Researcher: The target is a helix-turn-helix domain-containing protein from Brucella, with this sequence: MSTIGKALTLLDVLSRLNTEAGLTEIAQACGYDKATTRRFLVDLEKHGFVEQLAESRKYRIGAEPLRL

The starting design is a 93-residue minibinder: PSLEEVVRELVEYLKRAAKELSLDELALEAIGAAPYYYAKYKRVKDPNSPEFRKVAREMTRFAAQALLKAEDEGDFTPETIIKIAAEVLRKFA

Computed backbone of the complex, before any changes:
């Protein structure tokens, strides 16, 4: 699977989970190891597609989609 | 603004972006741009509202699935990416 295919898969998975999901839950749903999952989440968060909640540390689809 | 006006703005924005972005960057841009133009069309006041977050999540899901299918079918082109973004905006507006 291409790098963009992995990122798209993660976004699809996260968008289907309830409002929030933890790193382990996302990794299991995508079929990635935790390190790979964290790397994609960091990159997607930089661009506003994903955000991490401060208290729970869970992730959700970001509300500020245009970061370029 | 009318739906057709907003769809036209989305398409024109992505056409300009396609001149400067890689295909991968354009795909991600398209995923983010569709909810942005939806918010503009609906005049969403609070992008953090549960209502808008739900719509943005659903739009992201639809766009990601369509783009994955396009890649699998060997149809991952700027034209197809832009078409998918427009389809997503129309579907949810």
């Amino acid at each position: 699977m291409s790098t963009i295919g992995k990122a798209l898969t993660l976004l699809d998975v996260l968008s289907r989970l309830n409002t929030e999901a933890g790193l382990t839950e996302i990794a299991q749903a995508c079929g990635y190891d935790k390190a790979t999952t964290r790397r994609f989440l960091v990159d997607l968060e930089k661009h506003g597609f994903v955000e991490q909640l401060a208290e729970s540390r869970k992730y959700r689809i970001g509300a500020e989609p245009l970061r370029l | 603004p009318s739906l057709e006006e907003v769809v036209r703005e989305l398409v024109e924005y992505l056409k300009r972006a396609a001149k400067e972005l890689s295909l991968d960057e354009l795909a991600l841009e398209a995923i983010g741009a569709a909810p942005y133009y939806y918010a503009k069309y609906k005049r969403v006041k609070d992008p953090n509202s549960p209502e808008f977050r739900k719509v943005a999540r659903e739009m992201t899901r639809f766009a990601a699935q369509a783009l994955l299918k396009a890649e699998d079918e060997g149809d991952f082109t700027p034209e197809t990416i832009i078409k998918i973004a427009a389809e997503v905006l129309r579907k949810f507006a």

Where do they meet?

Modeller: All structures and binding effects here are predicted by computation, and none comes from experiment. On binder helix 2, Asp24, Leu28 and Ile31 cover a hydrophobic patch formed by target Ile4 and Phe49, while binder Tyr36 lies against target Pro65 and Leu66. Binder helix 3 runs along the target helix bearing Leu8, Asp12, Ser15 and Arg16. At one end, binder Glu71 hydrogen-bonds to target Ser2. At the other, binder Arg53 forms a salt bridge with target Glu51.

Researcher: With that design as the incumbent, what does alanine 64 to leucine do?

Modeller: It is expected to hurt. Binder Ala64 sits against target Asp12, and with leucine the complex has no reliable predicted arrangement. A branched hydrophobic side chain probably fits poorly so close to that acid.

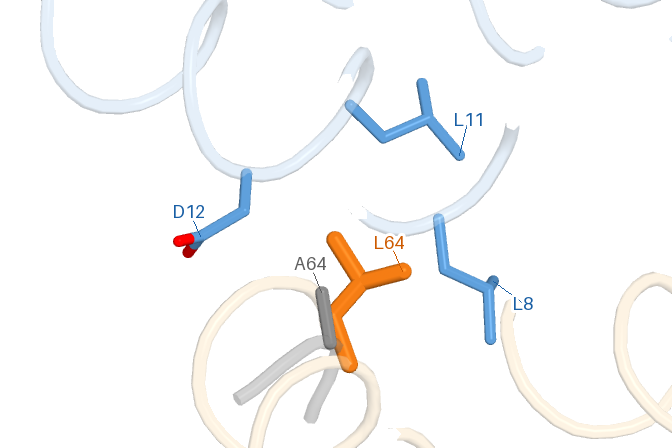
Alanine 64 to leucine, with the old side chain gray, the new one orange, and target Leu8, Leu11 and Asp12 blue. Throughout, dashed lines are the polar contacts of just the one model drawn; the text counts only contacts that most of the models share.

Researcher: What about aspartate 24 to threonine with arginine 61 to glutamate?

Modeller: Predicted binding is reduced. In the incumbent, Asp24 touches target Ile4, and Arg61 lies along target Ser15 and Arg16. The variant cannot be placed with confidence, and either edit could be responsible.

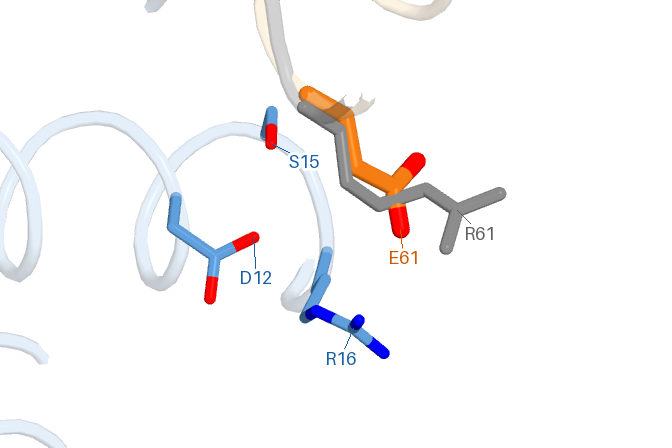
Arginine 61 to glutamate, beside target Asp12, Ser15 and Arg16.

Researcher: And arginine 57 to proline, in helix 3?

Modeller: That is expected to hurt. Binder Arg57 rests on target Ser15 and Ile61, whereas the variant's position is uncertain. Proline lacks the backbone hydrogen that helical bonding needs, so it may distort helix 3.

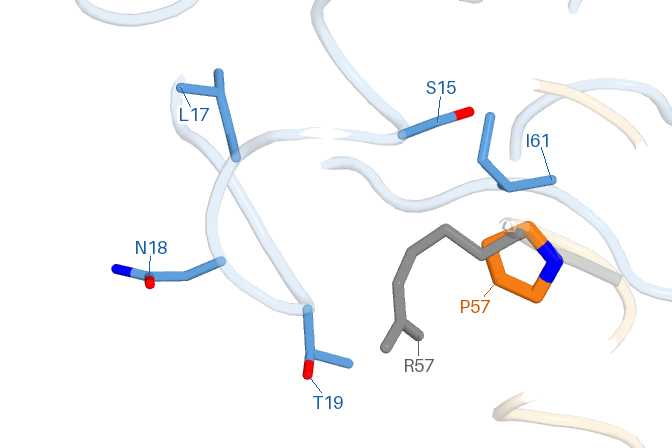
Arginine 57 to proline, near target Ser15, Thr19 and Ile61.

Researcher: How does alanine 56 to arginine fare?

Modeller: Predicted binding is greatly improved, and this variant becomes the incumbent. Binder Ala56 has no consistent partner, but arginine reaches target Ile61, Gly62 and Ala63, hydrogen-bonding to the backbone of the latter two. Its long side chain and donor-rich tip plausibly suit the loop's exposed carbonyls. Binder Ala27, Glu29 and Gln65 also gain packing against target Ile4, Arg67 and Asp12, respectively.

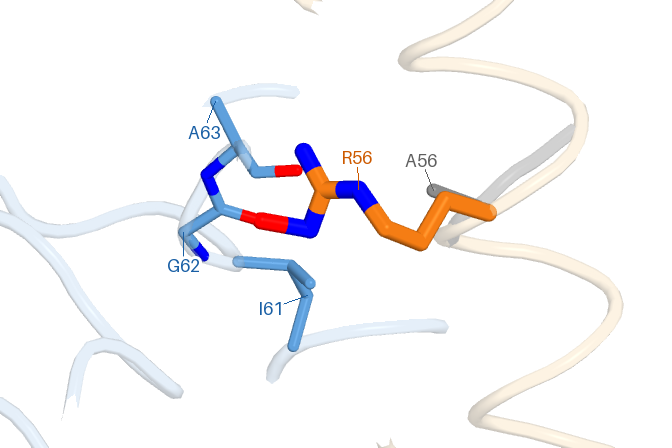
Alanine 56 to arginine, with target Ile61, Gly62 and Ala63.

Researcher: At the same position, what about arginine 56 to glutamate?

Modeller: It is expected to hurt badly, so arginine stays. Without arginine's bonds to target Gly62 and Ala63, no dependable binding arrangement emerges. Glutamate is shorter and normally cannot donate hydrogen bonds to carbonyls, which may explain the loss.

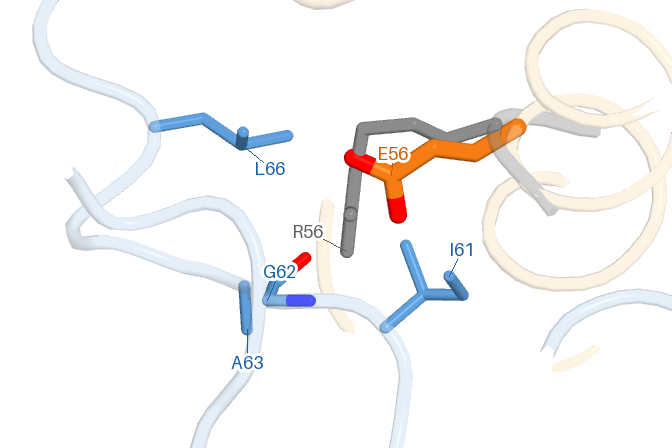
Arginine 56 to glutamate, beside target Gly62, Ala63 and Leu66.

Researcher: What follows from arginine 57 to lysine?

Modeller: Predicted binding is essentially unchanged, and the incumbent stands. Lysine keeps the contact with target Ser15 and adds a hydrogen bond to the backbone of target Leu17. Either flexible, positive side chain seems acceptable here.

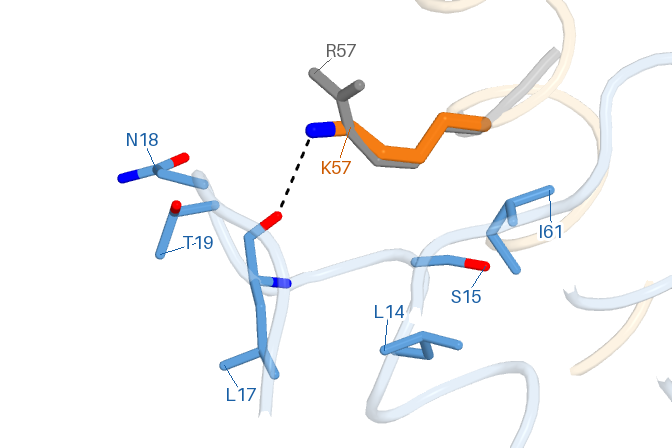
Arginine 57 to lysine, near target Ser15, Leu17 and Ile61.

Researcher: Suppose leucine 28 to phenylalanine comes with glutamate 71 to glutamine?

Modeller: The pair is expected to hurt. Binder Leu28 touches target Ile4 and Phe49, and the ring adds target Ala7, Leu11 and Leu44. However, binder Ala27 and Phe76 both lose target Ile4. Glutamine preserves the hydrogen bond to target Ser2. Crowding by the ring is plausible, though this variant cannot separate the edits.

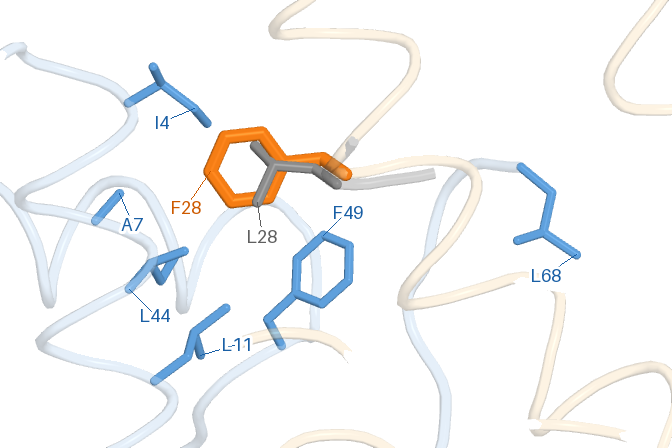
Leucine 28 to phenylalanine, among target Ile4, Ala7, Leu11, Leu44 and Phe49.

Researcher: And glutamate 25 to aspartate with leucine 28 to proline?

Modeller: Predicted binding is sharply reduced. Binder Glu25 normally meets target Leu68, and binder Leu28 covers target Ile4 and Phe49, but the variant has no trustworthy placement. Proline may disrupt helix 2, and the shorter acid could also contribute.

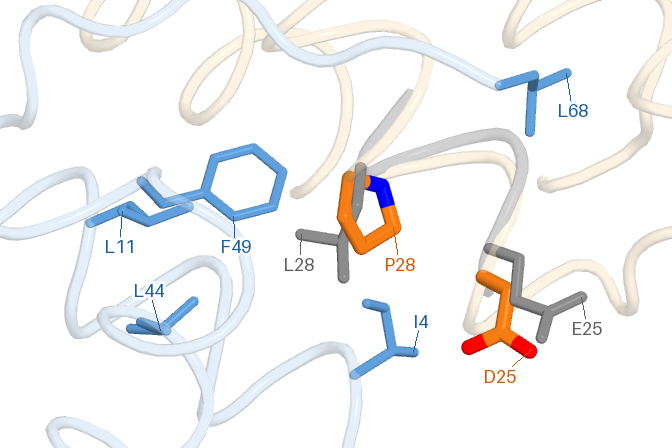
Leucine 28 to proline and glutamate 25 to aspartate, with target Ile4, Phe49 and Leu68.

Researcher: What does asparagine 48 to lysine do, in a binder loop?

Modeller: It leaves predicted binding about the same and is not kept. Both side chains only graze target Ala63, probably too lightly to matter. Binder Arg53 loses its contact with target Ala63 and its bond to the backbone of target Ile61, at no apparent cost.

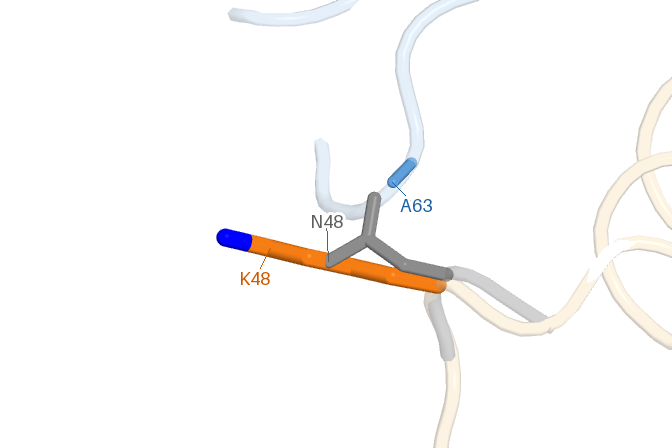
Asparagine 48 to lysine, near target Ala63.

Researcher: How about aspartate 24 to methionine?

Modeller: Predicted binding is greatly reduced. Methionine keeps aspartate's contact with target Ile4 and adds target Thr3, but binder Ala27 and Leu28 come away from Ile4. The longer side chain may displace its neighbours from the hydrophobic patch.

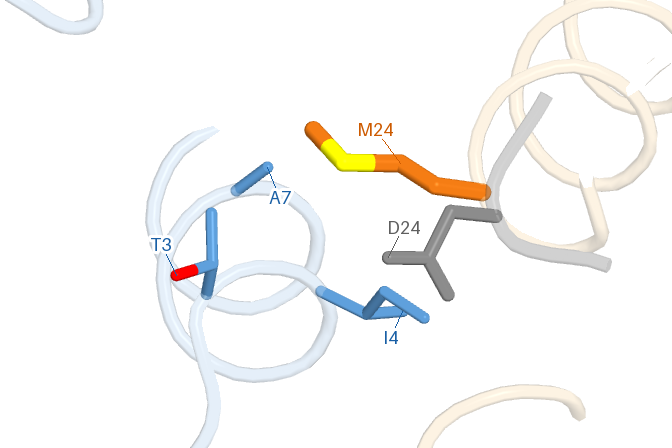
Aspartate 24 to methionine, beside target Thr3, Ile4 and Ala7.

Researcher: What happens with arginine 53 to histidine?

Modeller: It is expected to hurt considerably. Histidine still touches target Arg60 and bonds to the backbone of target Ile61, but loses the salt bridge to target Glu51 and the contact with Ala63. Binder Ala27 and Gln65 lose packing too. Short and mostly neutral, histidine probably cannot replace the charge pair, even though it avoids repulsion from Arg60.

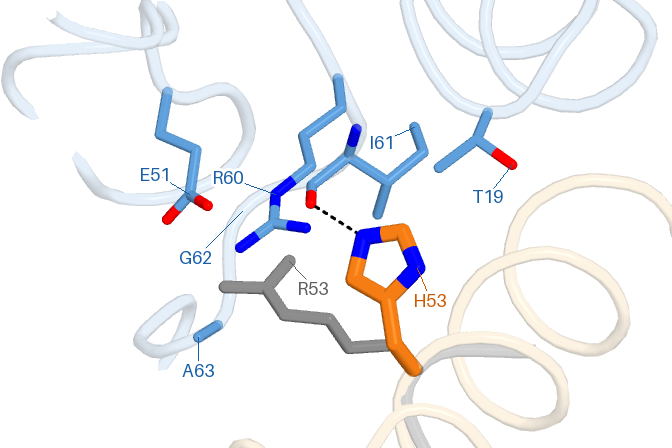
Arginine 53 to histidine, with target Glu51, Arg60, Ile61 and Ala63.

Researcher: And leucine 28 to tryptophan?

Modeller: Predicted binding is much reduced. Beyond leucine's partners, tryptophan reaches target Ala7, Leu8, Leu11 and Leu44, and binder Thr60 gains target Leu11. Yet binder Ala27 and Phe76 lose target Ile4, and binder Gln65 stops packing against target Asp12. As with phenylalanine, a large ring seems to gain its own contacts at its neighbours' expense.

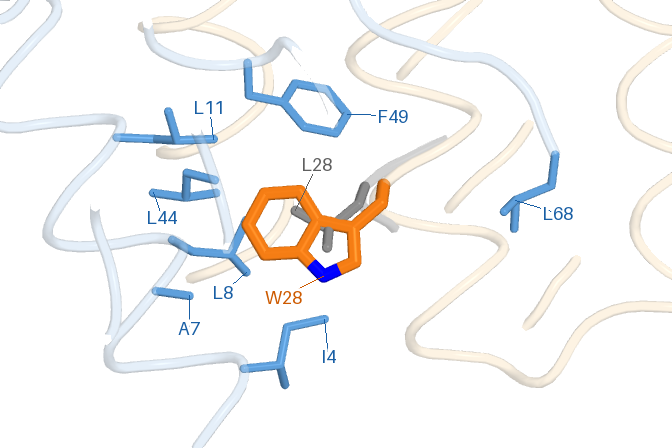
Leucine 28 to tryptophan, among target Ile4, Leu8, Leu11, Leu44 and Phe49.

Researcher: What about glutamate 71 to tyrosine?

Modeller: This edit is expected to hurt a great deal. Tyrosine retains the hydrogen bond to target Ser2 and lies against both Ser2 and Ile4. Meanwhile, binder Ala27, Glu29 and Gln65 lose their packing against target Ile4, Arg67 and Asp12. The ring's bulk may shift how both helices sit.

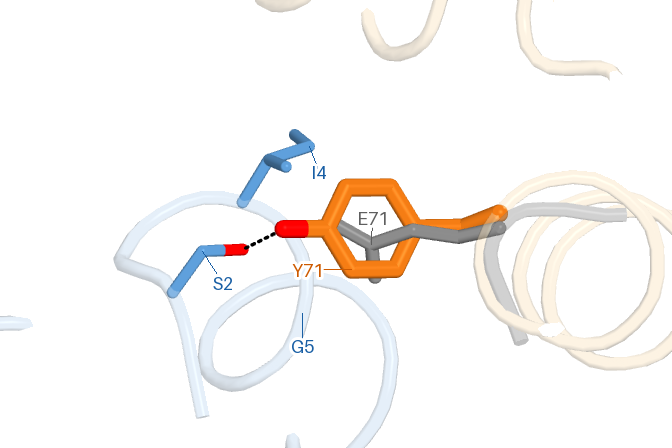
Glutamate 71 to tyrosine, near target Ser2, Ile4 and Gly5.

Researcher: How does proline 35 to leucine fare with glutamate 71 to leucine?

Modeller: Together they are expected to help, and both enter the incumbent. Binder position 35 has no consistent target contact before or after. Binder Leu71 gives up the hydrogen bond and only brushes target Ser2, Ile4 and Gly5, while binder Glu29 and Gln65 lose packing. The contacts do not explain the gain. Removing proline might steady helix 2, but neither edit can be credited alone.

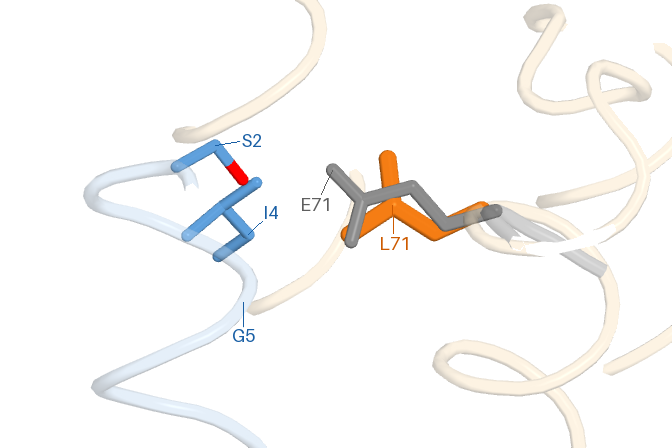
Glutamate 71 to leucine, near target Ser2, Ile4 and Gly5.

Researcher: What does glycine 32 to lysine do, in helix 2?

Modeller: Predicted binding is improved, and the edit is carried forward. Glycine scarcely reaches target Phe49, Pro65 and Leu66. Lysine hydrogen-bonds to the backbone of target Arg67 and lies against target Leu68. Binder Ala33 also gains that leucine, and binder Arg56 gains target Leu66, although binder Arg53 loses its packing with target Arg60 and its bond to Ile61. Lysine probably suits this loop by offering both a hydrocarbon stem and a donor tip.

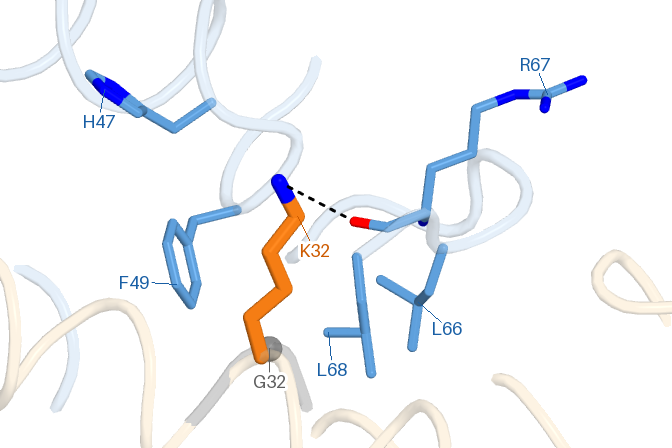
Glycine 32 to lysine, with target Phe49, Leu66, Arg67 and Leu68.

Researcher: And arginine 57 to tyrosine?

Modeller: It is expected to hurt. Tyrosine keeps target Ser15 and Ile61, adds Thr19, and bonds to the backbone of Thr19 and Ile61. However, binder Arg53 loses target Glu51 and Ala63, and binder Lys32 loses its bond to target Arg67. Accommodating the ring apparently costs more than its new bonds return.

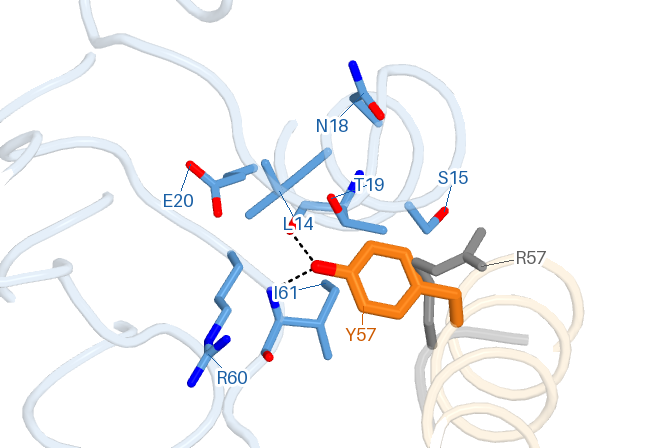
Arginine 57 to tyrosine, beside target Ser15, Thr19 and Ile61.

Researcher: What about arginine 53 to methionine with arginine 61 to glutamine?

Modeller: Predicted binding is reduced. Methionine touches target Arg60 and Ala63 but cannot form the salt bridge with Glu51. Glutamine keeps target Arg16 and loses Ser15. Binder Arg57 also loses that serine, and binder Arg56 loses its bond to target Ala63. Relieving like-charge repulsion near target Arg60 and Arg16 seems insufficient compensation, though each edit's share is unknown.

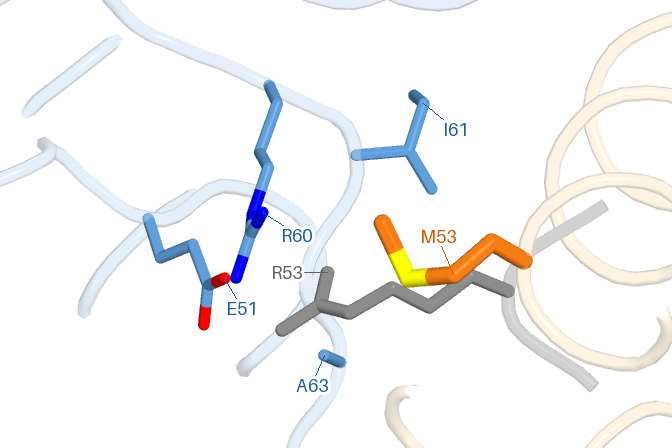
Arginine 53 to methionine, with target Glu51, Arg60 and Ala63.

Researcher: Which design comes out best overall?

Modeller: The one combining alanine 56 to arginine, proline 35 to leucine, glutamate 71 to leucine and glycine 32 to lysine. Its predicted binding is greatly improved over the start, and its interface is modelled with confidence. Its sequence is: PSLEEVVRELVEYLKRAAKELSLDELALEAIKAALYYYAKYKRVKDPNSPEFRKVRREMTRFAAQALLKALDEGDFTPETIIKIAAEVLRKFA

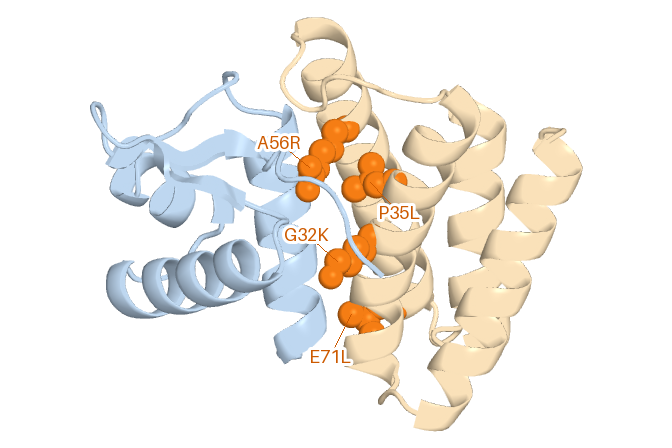
The final complex, with the target pale blue, the binder pale orange and the side chains that differ from the start as orange spheres.

Researcher: So what does this target want from a binder?

Modeller: The predictions favor long hydrogen-bond donors that reach the target's loop backbone. The clearest is binder Arg56, which in the final design bonds to target Gly48, Gly62, Ala63 and Glu64. Binder Lys32 does likewise at target Arg67. They also favor arginine at binder position 53, opposite target Glu51, and arginine or lysine at 57.

Around target Ile4 and Phe49, they favor moderately sized side chains that share the surface: binder Asp24 and Leu28, leaving room for Ala27 and Phe76. Binder Leu35 and Leu71, which end up against target Leu66 and Ile4, are supported only as a pair. Binder position 64 appears best kept small.

The predictions argue against aromatic rings at binder positions 28, 57 and 71, methionine at 24, glutamate at 56, and new prolines in the interface helices. Extra contacts at one position are a poor guide, so check what the rest of the interface gives up.